# Antibody Fv substitutions against an Xre/MbcA/ParS-like antitoxin domain

The starting design was an antibody Fv modelled against an antitoxin Xre/MbcA/ParS-like toxin-binding domain-containing protein from a *Fluviicola* species.

Target: MIGQKHIFKNIPNSMNDTDILMHLQGEKVNWEYVQTLKESTQFKDEVLSGWLNVSVKTFRSYKKPDQEIDINIKEHVLLLLSLVQHGKKIFRSMEKFGEWLNSENFYFNKKAPIDYLKTITGIRFIDDRLTAMEYGDNV

Starting design: VH: QVKLVESGGGVVQPGRSLRLSCEASGFTFSSYSMHWVRQAPGKGLEWVAVIGKDEGKTYYADSVKGRFTISRDNSKNTVFMQMDSLRAEDTAVYYCHRLKMSDEYLESYWGQGTLVTVSS VL: DIQMTQSPSTLSASVGDRVTITCRASQFIGKLLAWYQQKPGKAPKLLIYKASTLESGVPSRFSGSGSETHFTLTISSLQPDDVATYYCQEYMKLPLTFGQGTKVEIK

Modelled complex:
């Protein structure tokens, strides 16, 4: 059984377009990646499927060995895994990162950061903010 | 009493190199990211680069990427900037800037700057 | 990258006048904006952060407002000591960017 540490070894804390392309060429982005996302975040299937813009039924079907995952879903999953790794580093835990993701604030127009994860552009927007926070951290 | 003192500025020809230093005191240097900001004569401020605390991760403005290298030596409480392939547009006062920027707070300390002049 | 546009570039006013400087961001930055004052030959000095929070020791005649993409710095009654160039800076994401500056002069 391959665990979440294995998948995260090959995913940098921030992935540019080249990193994504190289990863998709060199690795099989399959159920193992999706499962790692579920296990690392502890979010419900309804939440994760909503981010990926698929039905819960389709999301759950990805565990089937003959089920192909669309390329844009693979890219989305890779970026979410990268974001999770980055946020856990900054906040020291998934619990604290999850609290931040769910907190409304003025600098996200009174939305929570989690509301931006449905699009590649939104994920990059949140990751750009995490990067700036990384260089502004307190001791 | 946070203190930042830049040095290493001077007059150089285009295409040459220069190394700037910023010596820090009055705080736990290794716990802070350090920035460089420059200001061309009679012009505005331009952010140049940052180096992270413990791991020394770096980020650069596009205008200097590939030519400038920010580094730090925590045992000397010093941040450096190696400037290679200098151009006339790099002529500026270079400020060392300690910037702490969280969601709720911003803390800003500046050195007095060191002048770099790139001219033939 | 975010572009920060200040206006006006230069402003002349009399002692006691109300002075307003504006700063616009090309992208949403929430309230993650700082204002700096720079006097000739000196390093910049932080005045305001988080759009409207006054830094310790800054006179109360300075105030900031705005959010999202439109911000203002106001000096309620201009004093001779306020002759300087003022810069906004976003700190939402890297690279950090400054406005081009507003030079404030006394008539």
């Amino acid at each position: 059984m391959i665990g979440q540490k294995h998948i995260f070894k090959n995913i940098p804390n921030s992935m540019n377009d080249t990193d994504i392309l190289m990863h998709l060429q060199g690795e099989k982005v399959n159920w193992e990646y999706v499962q790692t996302l579920k296990e690392s975040t502890q979010f419900k299937d309804e939440v994760l499927s909503g981010w990926l813009n698929v039905s819960v039924k389709t999301f759950r079907s990805y565990k089937k060995p003959d089920q192909e995952i669309d390329i844009n879903i693979k890219e989305h999953v890779l970026l979410l895994l990268s974001l999770v790794q980055h946020g856990k580093k900054i906040f020291r835990s998934m619990e604290k990162f999850g609290e931040w993701l769910n907190s409304e604030n003025f600098y996200f127009n009174k939305k929570a950061p989690i509301d931006y994860l449905k699009t590649i552009t939104g994920i990059r927007f949140i990751d750009d903010r995490l990067t700036a926070m990384e260089y502004g951290d307190n001791v | 009493q946070v203190k930042l003192v830049e040095s290493g500025g001077g007059v150089v020809q285009p295409g040459r190199s220069l190394r700037l230093s910023c010596e820090a005191s009055g705080f736990t240097f290794s716990s802070y990211s350090m920035h460089w900001v420059r200001q061309a004569p009679g012009k505005g401020l331009e952010w140049v680069a940052v180096i992270g605390k413990d791991e020394g991760k770096t980020y650069y403005a596009d205008s200097v990427k590939g030519r400038f290298t920010i580094s730090r030596d925590n045992s000397k409480n010093t941040v450096f900037m190696q400037m290679d392939s200098l151009r006339a547009e790099d002529t500026a006062v270079y400020y060392c800037h300690r910037l702490k920027m969280s969601d709720e707070y911003l803390e800003s300390y500046w050195g007095q700057g060191t002048l770099v002049t790139v001219s033939s | 990258d975010i572009q920060m546009t200040q206006s006006p570039s230069t402003l002349s006013a009399s002692v006691g006048d109300r002075v307003t400087i504006t700063c616009r961001a090309s992208q949403f930055i929430g309230k993650l904006l700082a204002w700096y004052q720079q006097k000739p030959g000196k390093a910049p000095k932080l005045l305001i952060y988080k759009a409207s929070t006054l830094e310790s020791g800054v006179p109360s005649r300075f105030s900031g407002s705005g959010s999202e993409t439109h911000f203002t710095l106001t000096i309620s009654s201009l004093q001779p000591d306020d002759v300087a160039t003022y810069y906004c800076q976003e700190y939402m994401k890297l690279p950090l960017t400054f406005g081009q500056g507003t030079k404030v002069e006394i008539k």

Numbering is sequential along each chain. Binder residues carry VH or VL, and unprefixed residues are the target's. All structures and outcomes were computed, and none was measured.

VL lay against the Phe106–Asn109 loop and the helix bearing Phe125, Asp128 and Arg129. VH covered that helix's end, around Glu134, Tyr135 and Gly136. Each trial altered the best design so far, called the parent sequence.

## Trial 1: VH Met101→Glu, VL Lys31→Arg, VL Leu32→Ile

VH Met101 had touched Ala132 and Gly136, VL Lys31 Phe106, and VL Leu32 Tyr107 and Arg129. The variant was predicted to outperform the starting design and became the parent sequence.

VH Glu101 hydrogen-bonded to Asn138 and replaced VH Asp103 as the salt-bridge partner of Arg129. VL Arg31 added a backbone hydrogen bond with Tyr107, while VL Ile32 kept the old contacts. The new polar bonds probably helped, though this trial could not apportion credit.

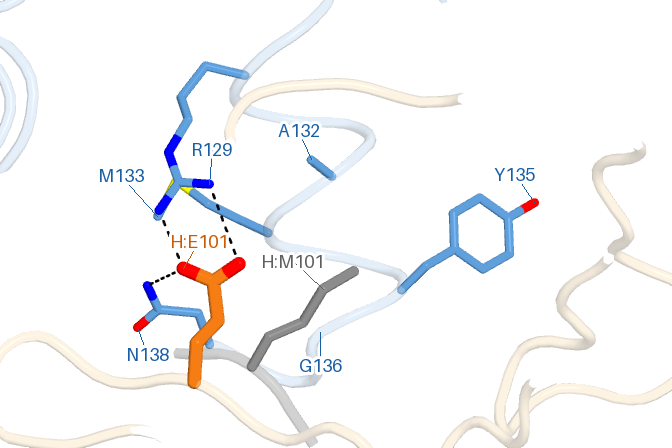
VH Met101→Glu near Arg129, Gly136 and Asn138, with the old side chain gray, the new orange and target residues blue. The close-ups each come from a single predicted structure, whose polar contacts are dashed; some don't hold up in repeat predictions, and the text doesn't count them.

## Trial 2: VH Glu101→Met

This reversion replaced the carboxylate linking Arg129 and Asn138. It was computed to reduce affinity and was dropped.

Methionine held only Gly136, and nearby hydrogen bonds to Tyr107 and Asp137 disappeared. Glutamate therefore seemed valuable in itself, probably because it complemented the arginine's charge.

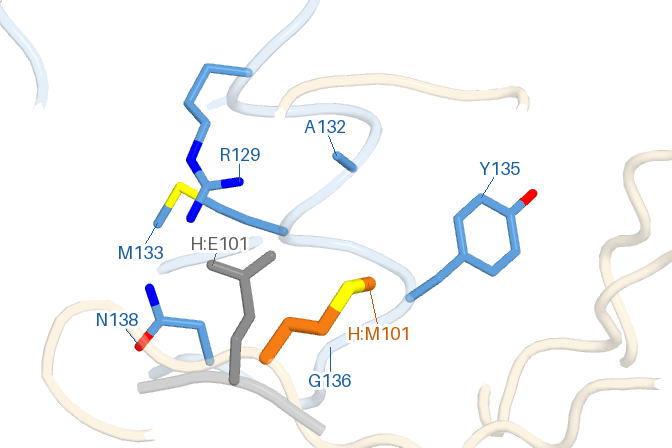
VH Glu101→Met near Arg129, Gly136 and Asn138.

## Trial 3: VL Tyr91→Lys

VL Tyr91 had hydrogen-bonded to Arg129 through its backbone. Predicted binding was essentially unchanged, so tyrosine stayed.

Lysine kept that bond, which needs no particular side chain. Gains at Tyr107 and Asn109 may have offset losses around Tyr135–Asp137.

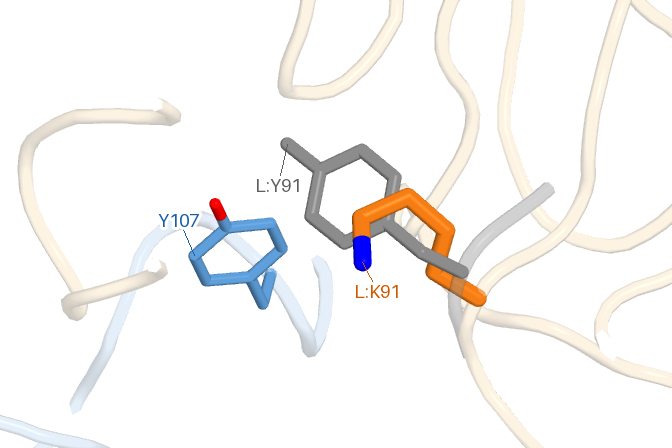
VL Tyr91→Lys beside Tyr107.

## Trial 4: VH Ser102→Arg, VH Asp103→Trp, VL Leu94→Gly

The VH Ser102 backbone had bonded to Tyr107, VH Asp103 had grazed Tyr107 and Asn138, and VL Leu94 had rested on Tyr135. The variant was predicted to bind far more loosely and was discarded.

It could not be placed reliably on the target. Crowding in CDR-H3 and lost packing on Tyr135 were both plausible causes.

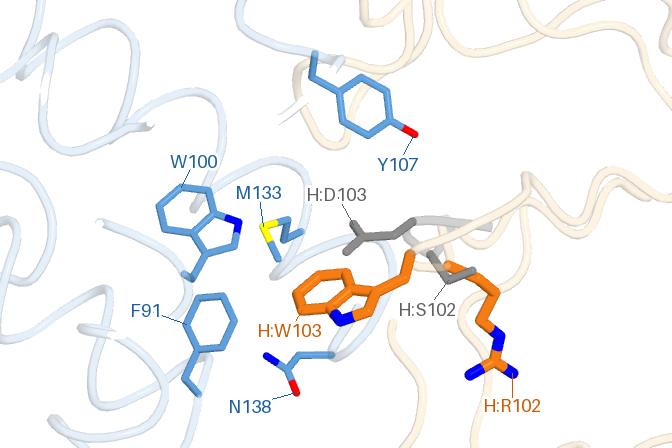
VH Ser102→Arg and VH Asp103→Trp near Trp100, Tyr107 and Asn138.

## Trial 5: VH Ser33→Arg, VL Tyr91→Trp

VH Ser33 had hydrogen-bonded to Tyr135 and Asp137, and the VL Tyr91 backbone to Arg129. In the prediction, this pair greatly underperformed the parent sequence, which was retained.

No dependable binding mode emerged. Arginine may have been too long for the serine's close fit, but tryptophan could also have been responsible.

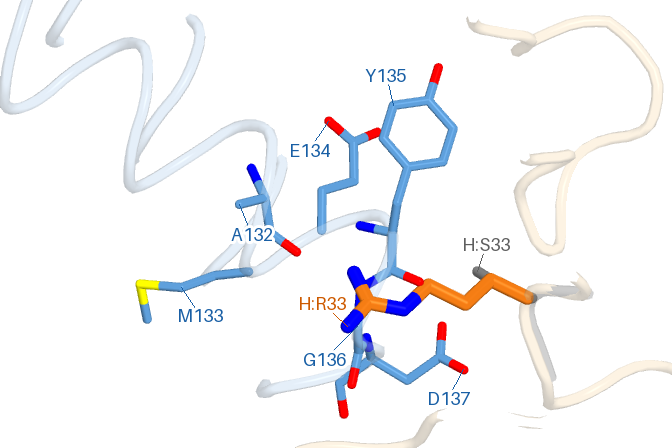
VH Ser33→Arg near Tyr135 and Asp137, with the variant overlaid on the parent's pose.

## Trial 6: VL Lys93→Thr

VL Lys93 had packed against Asp128 and formed a salt bridge with it. The substitution was modelled as strongly affinity-reducing and was rejected.

Threonine still touched Asp128 but, being short and neutral, could not pair with its charge. That loss was the likely cause.

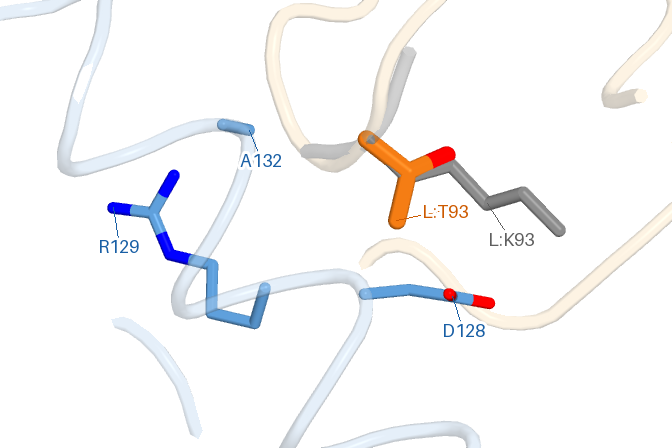
VL Lys93→Thr near Asp128, Arg129 and Ala132.

## Trial 7: VL Lys50→Phe

VL Lys50 had lain against Phe106 and Tyr107. Predicted binding deteriorated, and lysine was kept.

Phenylalanine only brushed Phe106. A flexible chain apparently reached these rings better than a rigid aromatic could.

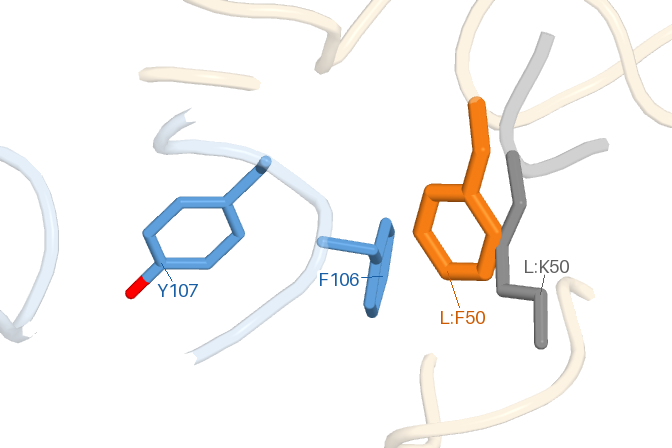
VL Lys50→Phe beside Phe106 and Tyr107.

## Trial 8: VL Tyr91→Leu

VL Tyr91 had contributed its backbone bond to Arg129. The leucine variant was expected to be a much looser binder and was set aside.

That bond survived, while VH Glu101 traded contacts with Gly136 and Asn138 for Tyr107. Lysine had caused a partly similar shift without penalty, so the contacts did not fully explain the drop.

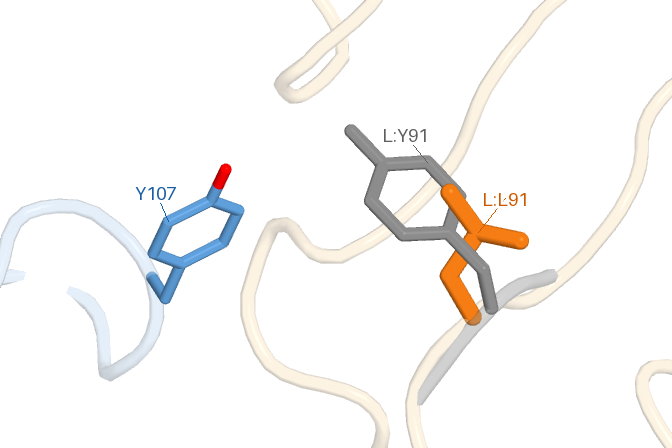
VL Tyr91→Leu beside Tyr107.

## Trial 9: VH His35→Asn, VH Val50→Ile

VH His35 had hydrogen-bonded to the Tyr135 backbone, and VH Val50 had packed against the same residue. The pair was computed to fall far short of the parent sequence and was dropped.

Isoleucine still met Tyr135, but asparagine made no stable target contact, and VH Ser33 lost its packing. Together the substitutions probably distorted the pocket around Tyr135.

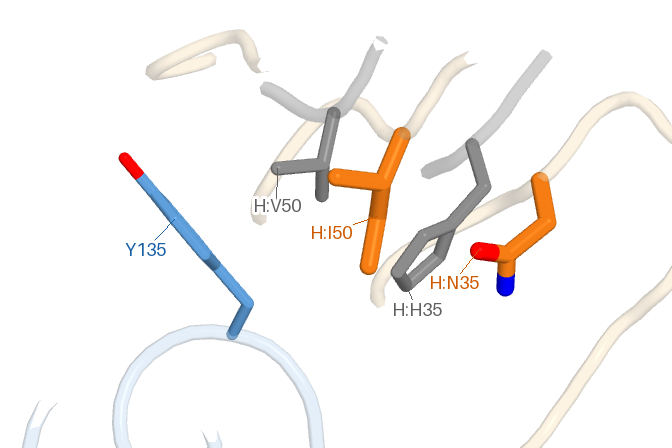
VH His35→Asn and VH Val50→Ile around Tyr135.

## Trial 10: VL Ile32→Phe, VL Met92→Phe

VL Ile32 had touched Tyr107 and Arg129, and VL Met92 had touched Phe125 and Arg129. The pair was predicted to enhance affinity and entered the parent sequence.

VL Phe32 additionally reached Phe108, VL Phe92 gained a backbone bond to Arg129, and VL Tyr91 bonded to Tyr107. Fuller packing against this aromatic patch was a plausible reason.

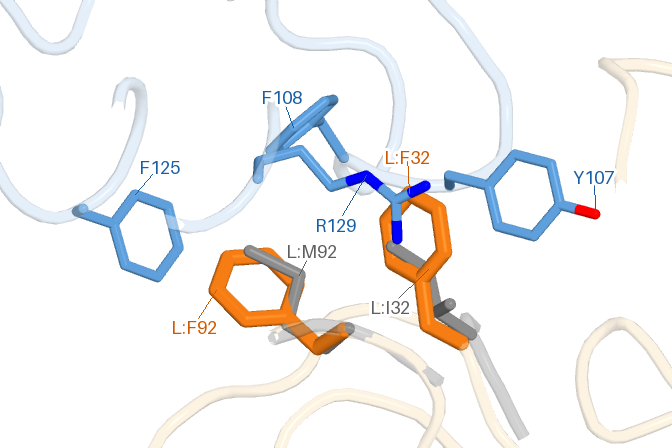
VL Ile32→Phe and VL Met92→Phe among Tyr107, Phe108, Phe125 and Arg129.

## Trial 11: VH Glu101→Trp, VL Phe28→Trp

VH Glu101 had engaged Arg129, Gly136 and Asn138, while VL Phe28 had rested on Phe125. Modelled binding weakened, and neither substitution was kept.

VH Trp101 covered Ala132, Tyr135 and Gly136, and VL Trp28 extended to Tyr107 and Phe108. VH Asp103 regained Arg129, but hydrogen bonds to Tyr107, Asp137 and Asn138 vanished. As in trial 2, losing glutamate may have been costly.

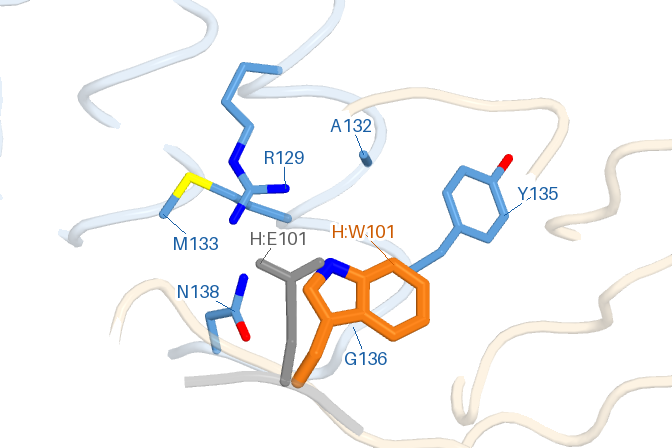
VH Glu101→Trp near Arg129, Ala132, Tyr135 and Gly136.

## Trial 12: VH Asp103→Leu, VL Phe32→Val, VL Phe92→Glu

VH Asp103 had been peripheral, whereas the two phenylalanines had flanked Arg129 and met the aromatic patch. The variant was predicted to bind much less tightly and was discarded.

Its placement was too uncertain to interpret. Shrinking one hydrophobic side chain and putting a charge near Asp128 may have undermined the patch, though no substitution was isolated.

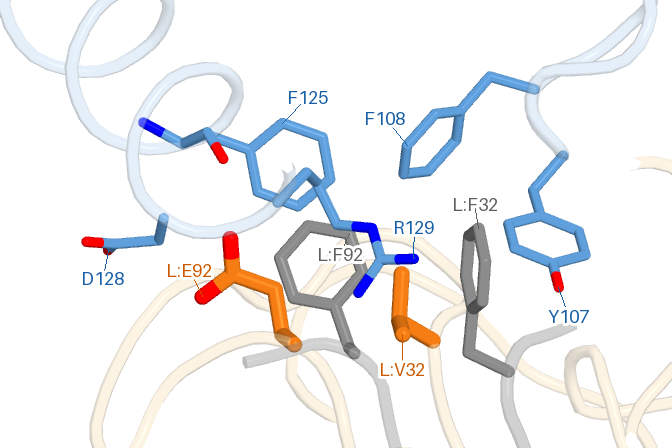
VL Phe32→Val and VL Phe92→Glu near Tyr107, Phe125, Asp128 and Arg129.

## Trial 13: VL Phe32→Leu, VL Phe92→Met

These reversions replaced the rings touching Tyr107, Phe108, Phe125 and Arg129. The variant roughly matched the parent sequence in the prediction, and the phenylalanines stayed.

Leucine and methionine missed Phe108 but covered the other residues. Aromatics thus appeared dispensable, and trial 10's gain may partly have come from removing the β-branched VL Ile32.

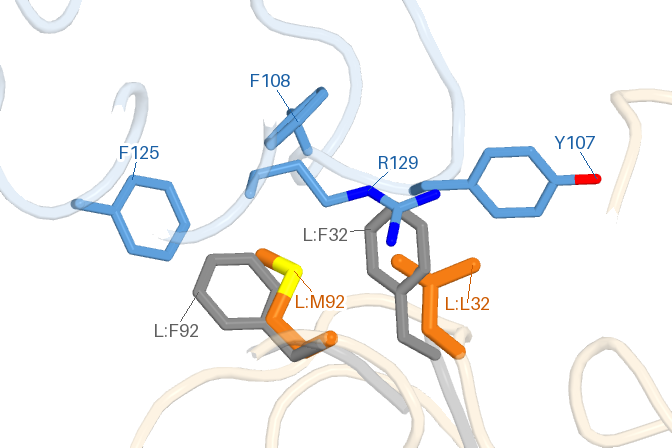
VL Phe32→Leu and VL Phe92→Met among Tyr107, Phe108, Phe125 and Arg129.

## Trial 14: VH Gly52→Phe, VL Phe32→Asp, VL Leu94→Thr

VH Gly52 had skimmed Tyr135, VL Leu94 had packed against it, and VL Phe32 had met Tyr107, Phe108 and Arg129. The set was computed to reduce affinity sharply and was rejected.

The Fv relocated, with VH Phe52 against Gln4 and Glu39, VL Asp32 paired with Lys5, and VL Thr94 bonded to Gly3. Added bulk and lost hydrophobic packing probably made the original site unfavorable.

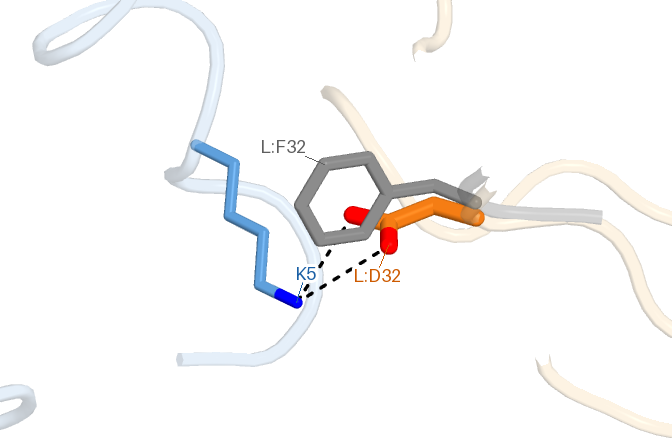
VL Phe32→Asp beside Lys5, with the parent overlaid on the variant's pose.

## Trial 15: VH Thr58→Ser

VH Thr58 had made only marginal contact with Tyr135. Predicted binding improved, and serine was carried forward.

Serine was just as marginal. A hydrogen bond appeared far away, between VL Ser67 and Asn109, but the contacts offered no direct explanation.

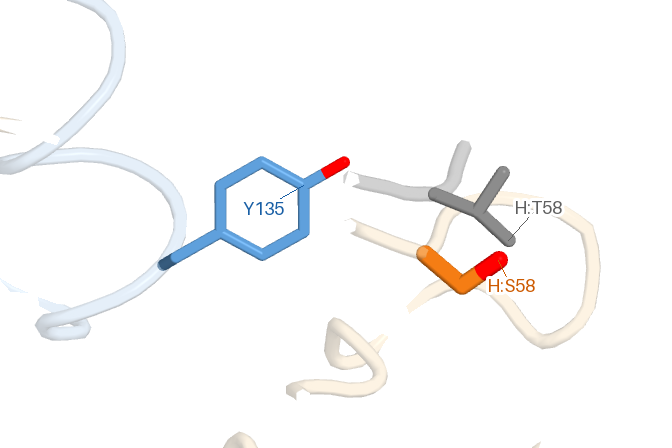
VH Thr58→Ser near Tyr135.

## The resulting design and the target's preferences

Trial 15 gave the best design, with a confidently modelled interface and much better predicted binding than the start. It carried VH Thr58→Ser and Met101→Glu, and VL Lys31→Arg, Leu32→Phe and Met92→Phe.

Final design: VH: QVKLVESGGGVVQPGRSLRLSCEASGFTFSSYSMHWVRQAPGKGLEWVAVIGKDEGKSYYADSVKGRFTISRDNSKNTVFMQMDSLRAEDTAVYYCHRLKESDEYLESYWGQGTLVTVSS VL: DIQMTQSPSTLSASVGDRVTITCRASQFIGRFLAWYQQKPGKAPKLLIYKASTLESGVPSRFSGSGSETHFTLTISSLQPDDVATYYCQEYFKLPLTFGQGTKVEIK

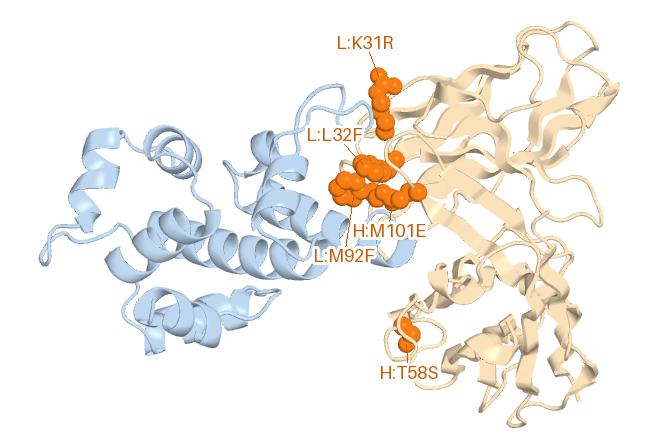
The final complex, with the target pale blue, the binder pale orange and side chains that differ from the start as orange spheres.

The predictions favored glutamate at VH 101 for Arg129 and Asn138, and lysine at VL 93 for Asp128. On the aromatic patch they favored sizeable hydrophobic residues at VL 32 and 92, aromatic or not, and flexible lysine at VL 50. VL 91 accepted tyrosine or lysine but not leucine.

Around Tyr135, the favored designs retained VH Ser33, His35, Val50 and Gly52, plus VL Leu94, although these were changed only in combinations. The predictions argued against removing either tested salt bridge, and more tentatively against crowding Tyr135 or placing acidic residues at VL 32 or 92.